Researcher: The target is ribosomal silencing factor RsfS from Acidobacteriota.

Target sequence: MKENSSIKEKALHPEQLKRERPAGSSGASAPGSTEECGGELDERICTALRSASDKKALDLVVLDLRAIASFTDYFLITSGTNPRQVQAIADEIVEQLKKQGTRAARVEGYSTAEWVLVDYGDFVVHVFEEKSRRFYDLERLWRDAARVELPPEFAPAGDSSLRKES

Starting minibinder sequence: PTVEEVKRAARLGFHELHREYPRKFRELEEKGLLSDEAAERVVREFMRKMRRLYAVARRMLAEAYAAQ

A model of the two together, with the target as the first chain:
């Protein structure tokens, strides 16, 4: 296997992550760090969910792939309504994880923003434009994977189950 | 091959499909050939190749775990 760095480095490789620095004095006190995910989800996935939600991402889903012997442990799948929102969602996820010391190994599809793939190795983030999500239907391919129960604040907007008035 | 080598190879295969199939859609669209039938064919082929990638990866992982 070749040890190539990410092909797309524009959103992924700011110098701020060359050292895994805990953000002890700069933005370390993120307001969403309390009880955000109920304790079962990986903190990195929690950050990704929160980041996506902050950009109004739609239909957040996390699939647990560990039991089906896949090449990664989790998929996070979500949508934006247009390419700019897709890019904004991906940017926020990458930025917030980087602040926590987690670098993406690879980002693909960013410029067209129909299906952005952010590979973290042991989990992969998929940010789709809504039309593309319906075409590829990754959730059907991995329907044998368990869906992780998400905290209520991340309930999918298309589910019509809103946290407030439902 | 080790478990990590198998996982990395499977991820690379997934990345290749992720590049190939959106490109196929764009090519059809640019040529004015993206009909509902054409889109369905592309998705069926994508789904078939993804299932094959997954099946191969599972088999190779099982073998890699048994060999350690």
């Amino acid at each position: 296997m070749k040890e190539n760095s990410s092909i797309k480095e524009k959103a992924l490789h700011p110098e701020q992550l060359k050292r895994e620095r805990p953000a002890g004095s700069s933005g370390a006190s993120a307001p969403g760090s309390t009880e955000e995910c109920g304790g079962e989800l990986d903190e990195r996935i929690c950050t990704a969910l929160r980041s996506a939600s902050d950009k109004k991402a739609l239909d957040l889903v996390v699939l647990d792939l560990r039991a089906i012997a896949s090449f990664t442990d989790y998929f996070l799948i979500t949508s934006g309504t247009n390419p700019r929102q897709v890019q904004a969602i991906a940017d926020e996820i990458v930025e917030q994880l980087k602040k926590q010391g987690t670098r993406a190994a690879r980002v693909e599809g960013y410029s067209t923003a129909e299906w952005v793939l952010v590979d973290y190795g042991d989990f992969v983030v998929h940010v789709f434009e809504e039309k593309s999500r319906r075409f590829y239907d990754l959730e059907r391919l991995w329907r044998d994977a368990a869906r992780v129960e998400l905290p209520p604040e991340f309930a999918p907007a298309g589910d019509s189950s809103l946290r407030k008035e439902s | 091959p080790t478990v990590e080598e198998v996982k990395r190879a499977a991820r690379l295969g997934f990345h290749e499909l992720h590049r190939e199939y959106p490109r196929k859609f764009r090519e059809l669209e640019e040529k004015g050939l993206l009909s509902d039938e054409a889109a369905e064919r592309v998705v069926r082929e994508f789904m078939r190749k993804m299932r094959r990638l997954y099946a191969v990866a599972r088999r190779m992982l099982a073998e890699a775990y048994a060999a350690q």

Modeller: All structures and changes in binding are computed predictions, with none confirmed by measurement.

Researcher: With the starting design as the template, meaning the best design so far, is the binder replacement p.Arg11Tyr likely to hurt the interaction?

Modeller: Yes, it is predicted to hurt. Arg11, on the binder's first helix, rests against target Phe71 and forms a salt bridge with target Asp119. The variant has no reliable pose, but tyrosine cannot supply the positive charge, which may explain the loss.

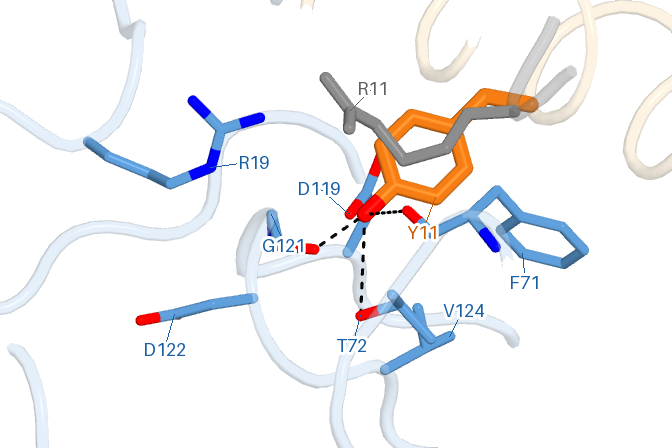
The site of p.Arg11Tyr, with the old side chain gray, the new one orange and target residues, including Phe71 and Asp119, blue. These views use one predicted model apiece and draw its polar contacts as dashes; only those that persist from model to model count as bonds in the text.

Researcher: Is p.Arg19Met an upgrade?

Modeller: No, a predicted downgrade. Binder Arg19, on the first helix, pairs with target Glu108 but also lies near the positive target Arg106. Methionine removes attraction and repulsion alike. Its placement is uncertain, so I can only infer that the salt bridge matters more.

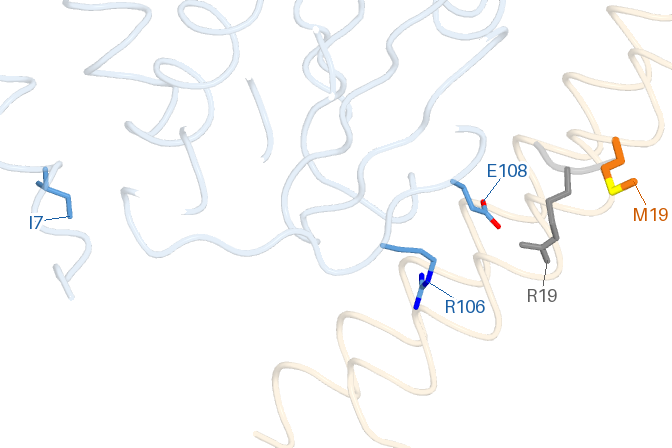
The site of p.Arg19Met with target Arg106 and Glu108.

Researcher: Would p.His18Tyr outcompete the template for the target?

Modeller: No, it is expected to lose. Binder His18, on the first helix, lies against target Glu108, Trp115 and Leu117 and hydrogen-bonds to the Trp115 backbone. No dependable pose emerges for tyrosine, whose longer ring may not fit that bonding geometry.

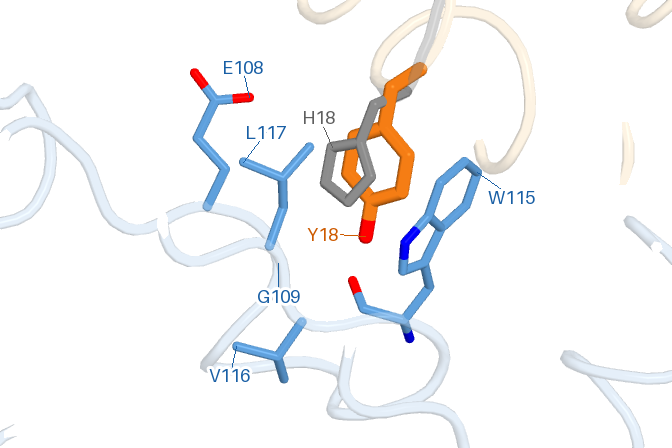
The p.His18Tyr variant laid onto the template's pose, with target Glu108, Trp115 and Leu117.

Researcher: Is combining p.Arg19Phe and p.Arg51Trp likely to hurt?

Modeller: Yes, the predicted loss is large. Binder Arg19 again gives up the charge that pairs with target Glu108, while binder Arg51, on the second helix, only grazes target Leu141 beforehand. The bulky rings might also be hard to accommodate, but the pose is unresolved and the two effects cannot be separated.

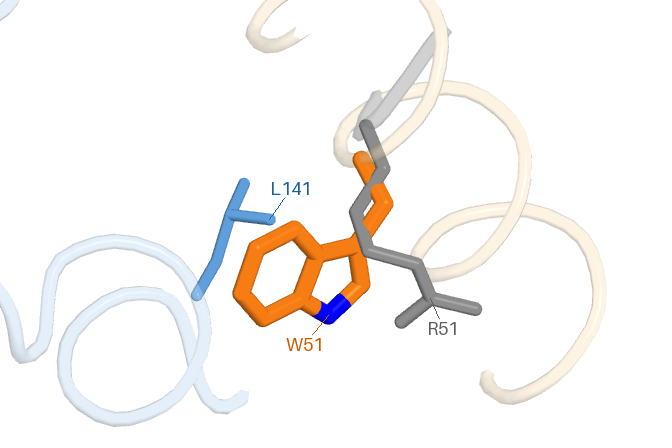
The site of p.Arg51Trp with target Leu141.

Researcher: Is p.His15Asn an upgrade?

Modeller: No, it is modelled as a downgrade. Binder His15, midway along the first helix, touches target Arg106, Glu108 and Leu117 and hydrogen-bonds to target Asp119. Asparagine can form hydrogen bonds too, but may lack the ring's reach and packing surface. Its own contacts are uncertain.

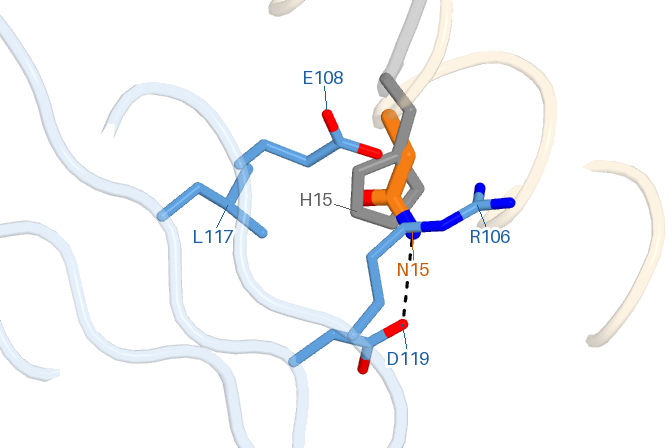
The site of p.His15Asn with target Arg106, Glu108, Leu117 and Asp119.

Researcher: Would p.Arg58Pro outcompete the template?

Modeller: No, the prediction has it losing. Binder Arg58 leans on target Ala69 from the second helix. There is no trustworthy pose for the variant, but proline lacks a backbone amide hydrogen and could distort that helix.

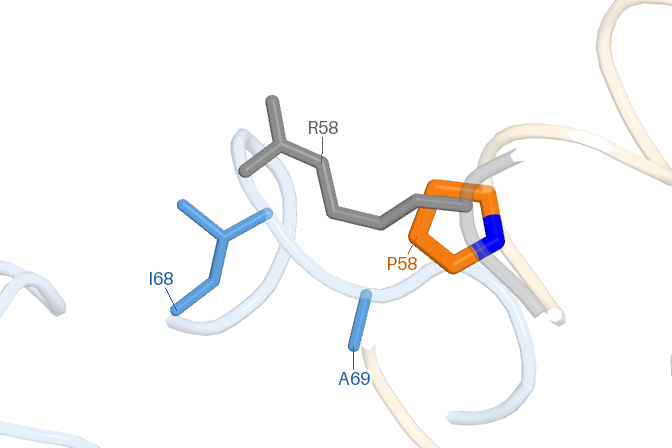
The site of p.Arg58Pro with target Ile68 and Ala69.

Researcher: Is p.Leu12Pro likely to weaken the interaction?

Modeller: Yes, weaker binding is predicted. Binder Leu12 only brushes target Arg106, so that contact explains little, and the variant cannot be placed with confidence. Proline may instead disturb the stretch of first helix that presents binder Arg11 and His15.

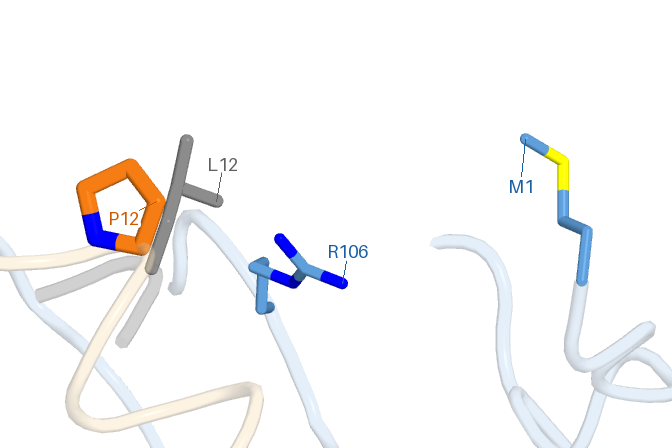
The site of p.Leu12Pro with target Met1 and Arg106.

Researcher: Is p.Phe14Ile together with p.Tyr54Ala an upgrade?

Modeller: No, a computed downgrade. Binder Phe14, on the first helix, nestles among target Phe71, Phe75, Leu117 and His126. Binder Tyr54, on the second, touches target Ile68 and hydrogen-bonds to its backbone. Isoleucine branches near the backbone and may fit poorly, while alanine's side chain cannot hydrogen-bond. The pose is unsettled, and either replacement could be responsible.

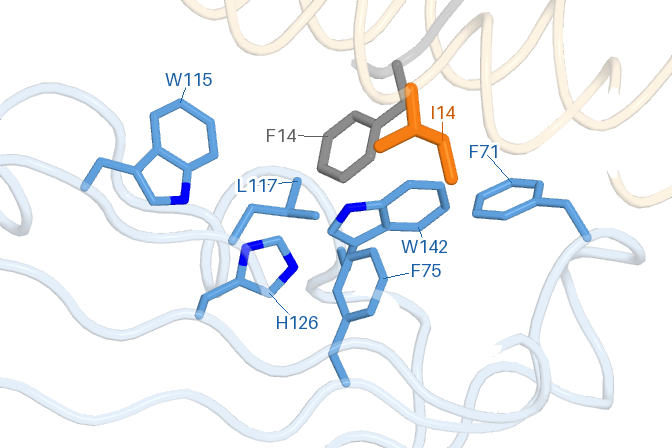
The site of p.Phe14Ile with target Phe71, Phe75, Leu117 and His126.

Researcher: Would p.Lys7Tyr outcompete the template?

Modeller: No, it is predicted to lose. Binder Lys7, early in the first helix, lies against target Phe71. Tyrosine could in principle stack there, yet no convincing pose results. The contacts leave this loss unexplained.

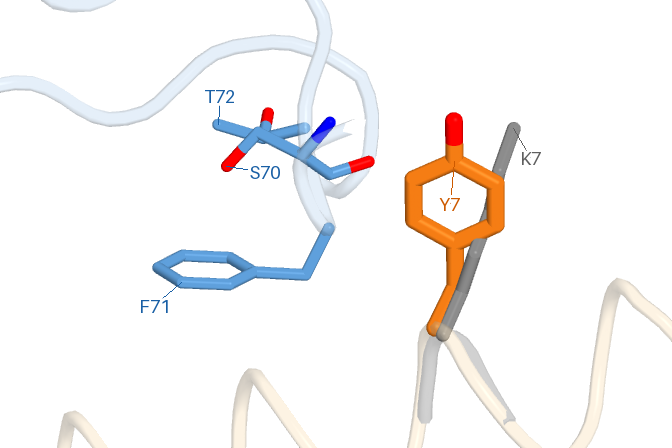
The p.Lys7Tyr variant laid onto the template's pose, with target Ser70, Phe71 and Thr72.

Researcher: Is p.His18Leu likely to hurt?

Modeller: Yes, it is expected to hurt. Leucine might suit the nonpolar surfaces of target Trp115 and Leu117, but cannot reproduce the hydrogen bond from binder His18 to the target backbone. Although the pose is uncertain, this and the tyrosine result suggest a need for a compact polar ring.

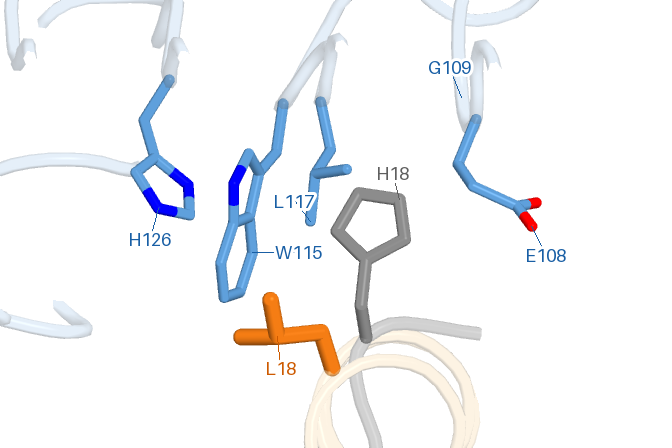
The site of p.His18Leu with target Glu108, Trp115 and Leu117.

Researcher: Is p.Ala10Ile an upgrade?

Modeller: No, more of a predicted sidegrade, so the starting design remains the template. Either side chain reaches target Phe71 from the binder's first helix. Isoleucine's extra bulk finds no new partner, and elsewhere binder Arg58 loses touch with target Ala69.

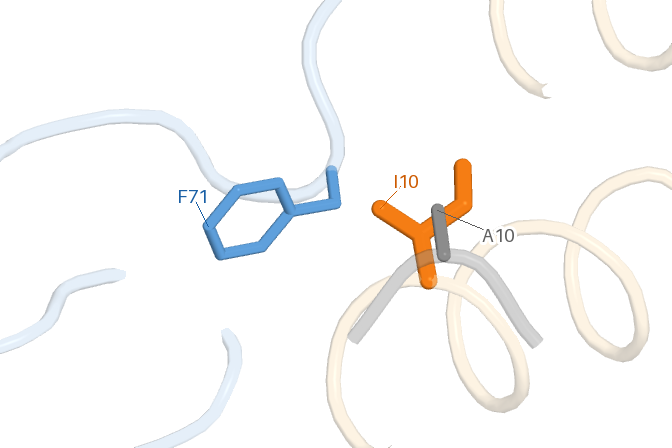
The site of p.Ala10Ile with target Phe71.

Researcher: Would p.Phe25Leu outcompete the template?

Modeller: Yes, it is predicted to, and this variant becomes the template. Binder Phe25, late in the first helix, scarcely meets target Tyr136, whereas leucine settles against both target Phe135 and Tyr136. The smaller, more flexible side chain probably fits this aromatic surface more readily than a rigid ring.

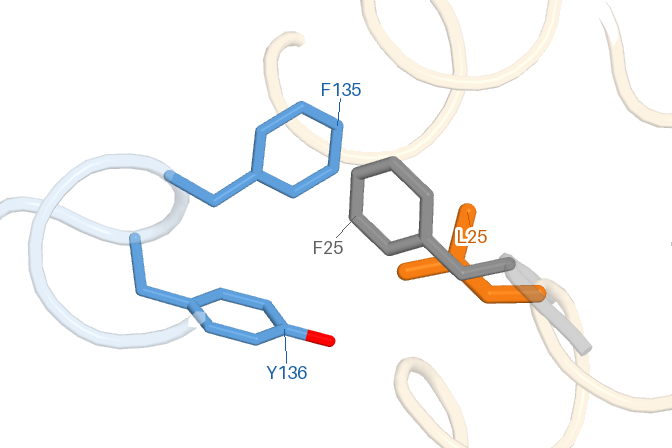
The site of p.Phe25Leu with target Phe135 and Tyr136.

Researcher: Is adding p.Phe14Leu and p.Tyr54Asp likely to hurt?

Modeller: No, the pair is predicted to help greatly, and both enter the template. Binder Leu14 keeps the contacts with target Phe71, Phe75 and Leu117, though not His126. Binder Tyr54 only skims target Ser70 in the preceding template, while aspartate hydrogen-bonds to it and touches target Trp142. Elsewhere, binder Lys7 gains a salt bridge to target Asp73, and binder Arg11 and His15 gain hydrogen bonds to the target's Gly121 backbone and Glu108, respectively.

Compared with the earlier isoleucine and alanine, leucine branches farther from the backbone and aspartate offers a hydrogen-bond acceptor. Either difference could matter, as this step isolates neither.

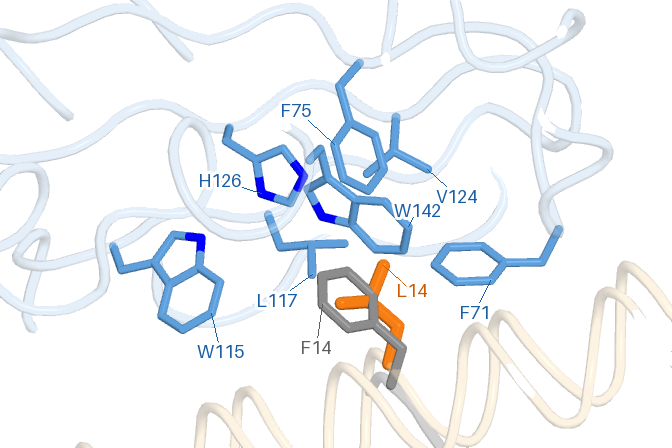
The site of p.Phe14Leu with target Phe71, Phe75, Leu117 and His126.

Researcher: Is p.Pro22Ala an upgrade?

Modeller: Yes, a large predicted upgrade, and it joins the template. Both proline and alanine touch target Tyr136, but the binder shifts. Its Arg11 now packs against target Asp119, its Leu12 against target Arg106, and its Leu14 against target Trp142 instead of Leu117. The links to target Asp73 and the Gly121 backbone disappear.

The local contact does not explain the gain. Alanine restores a backbone amide hydrogen, which plausibly makes the first helix more regular and lets it seat better.

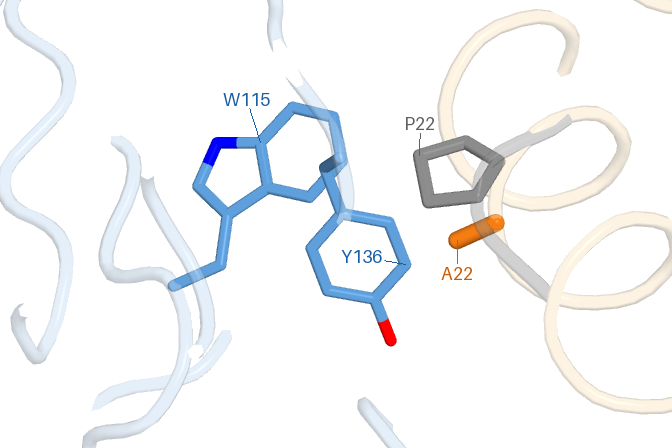
The site of p.Pro22Ala, with the old binder laid onto the new pose beside target Trp115 and Tyr136.

Researcher: Would p.Thr2Ser with p.Phe46Ile outcompete the template?

Modeller: Plausibly not; they are modelled as evenly matched, so neither replacement is kept. Binder position 2, in a loop, has no lasting target contact either way. On the second helix, binder Phe46 touches target Leu141 and Trp142, while isoleucine retains only Leu141. The pose shifts, and binder Met50 takes over from binder Ala10 against target Phe71, perhaps compensating.

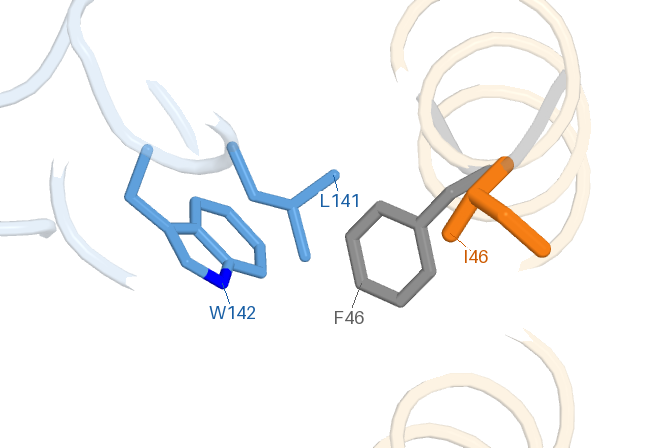
The site of p.Phe46Ile with target Leu141 and Trp142.

Researcher: On this template, is p.His18Leu with p.Asp36Glu likely to hurt?

Modeller: Yes, predicted binding weakens. Binder His18 now touches target Phe75, Trp115 and Trp142, hydrogen-bonding to the last, and leucine keeps only Trp115. Binder Asp36, on the second helix, has a backbone hydrogen bond with target Arg140, whereas glutamate makes no consistent contact. Binder Met50 reaches target Phe71, apparently without making up the difference. The earlier leucine result points toward position 18, but both replacements may contribute.

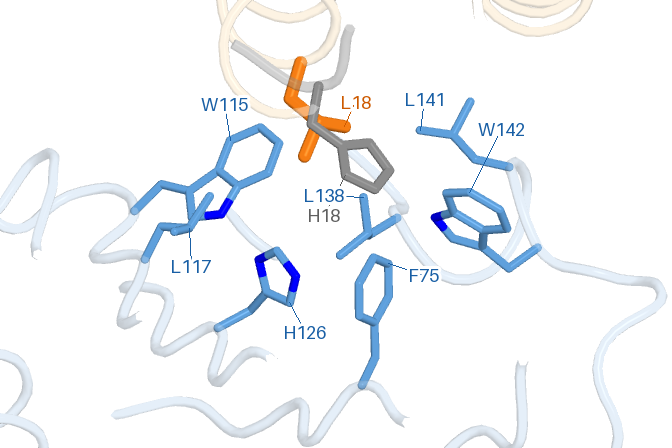
The site of p.His18Leu with target Phe75, Trp115 and Trp142.

Researcher: Is p.Phe46Val an upgrade?

Modeller: No, a computed sidegrade, and the template stands. Like isoleucine, valine holds target Leu141 and lets go of Trp142, while target Phe71 again exchanges binder Ala10 for binder Met50. An aromatic ring seems dispensable here.

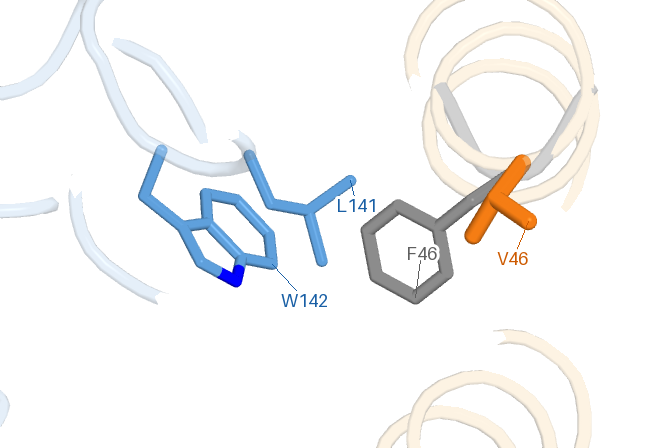
The site of p.Phe46Val with target Leu141 and Trp142.

Researcher: Would p.Met50Phe outcompete the template?

Modeller: Plausibly not; they look evenly matched in the prediction, so methionine stays. Binder Met50 touches target Trp142 from the second helix, and phenylalanine adds target Ile68, Ala69 and Phe71. The ring seems suited to that nonpolar patch, and the contacts do not reveal why it brings no benefit.

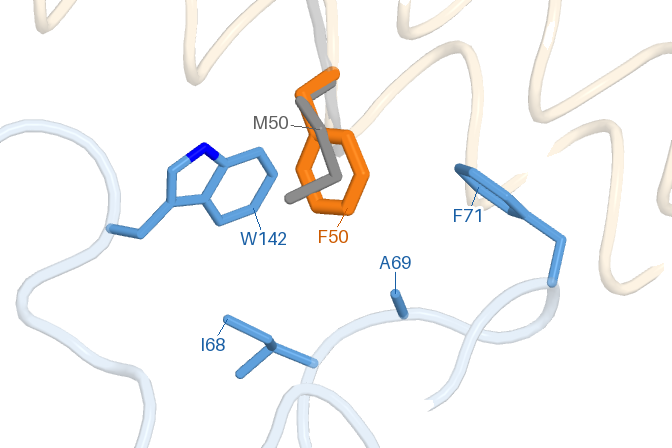
The site of p.Met50Phe with target Ile68, Ala69, Phe71 and Trp142.

Researcher: Is p.Val43Trp likely to hurt?

Modeller: No, predicted binding stays about the same, and the template is unchanged. Binder Val43, on the second helix, meets target Leu141. Tryptophan also reaches target Arg140, but the pose shifts and binder Asp36 loses its backbone hydrogen bond with that arginine. The gain and loss may cancel.

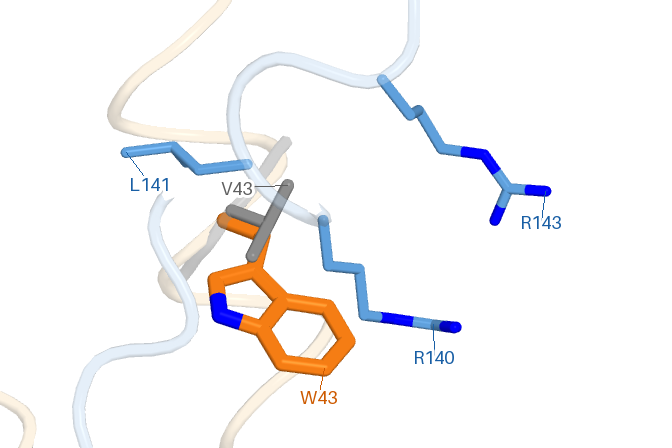
The site of p.Val43Trp with target Arg140, Leu141 and Arg143.

Researcher: Which design ranks best overall?

Modeller: The one carrying p.Phe14Leu, p.Pro22Ala, p.Phe25Leu and p.Tyr54Asp. It is predicted to bind far better than the start, with a confidently modelled interface.

Final sequence: PTVEEVKRAARLGLHELHREYARKLRELEEKGLLSDEAAERVVREFMRKMRRLDAVARRMLAEAYAAQ

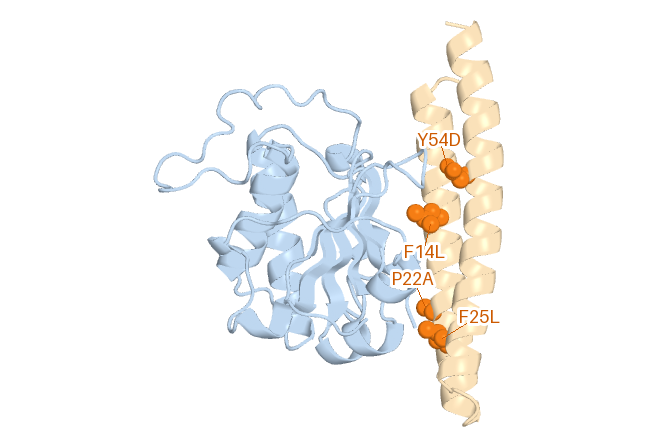
The whole final complex, with the target pale blue, the binder pale orange and side chains that differ from the start as orange spheres.

Researcher: What does this target want from a binder?

Modeller: The predictions favor a first helix that combines nonpolar packing with well-placed polar groups. Binder Leu14 lies against target Phe71, Phe75 and Trp142, binder Ala22 against target Tyr136, and binder Leu25 against target Phe135 and Tyr136. Among the polar residues, binder Arg11 and His15 engage target Asp119, binder His18 bonds to target Trp142, and binder Arg19 pairs with target Glu108.

On the second helix, they favor binder Asp54 bonding to target Ser70, though its benefit is seen only together with binder Leu14. Binder positions 43, 46 and 50 cover target Leu141 and Trp142 and tolerate the other hydrophobic side chains tried, without improving.

They disfavor proline at binder helix positions 12, 22 and 58, tyrosine at position 7, removing the charge at 11 or 19, and the replacements tried for the histidines at 15 and 18. A larger side chain that touches more of the target does not by itself improve predicted binding.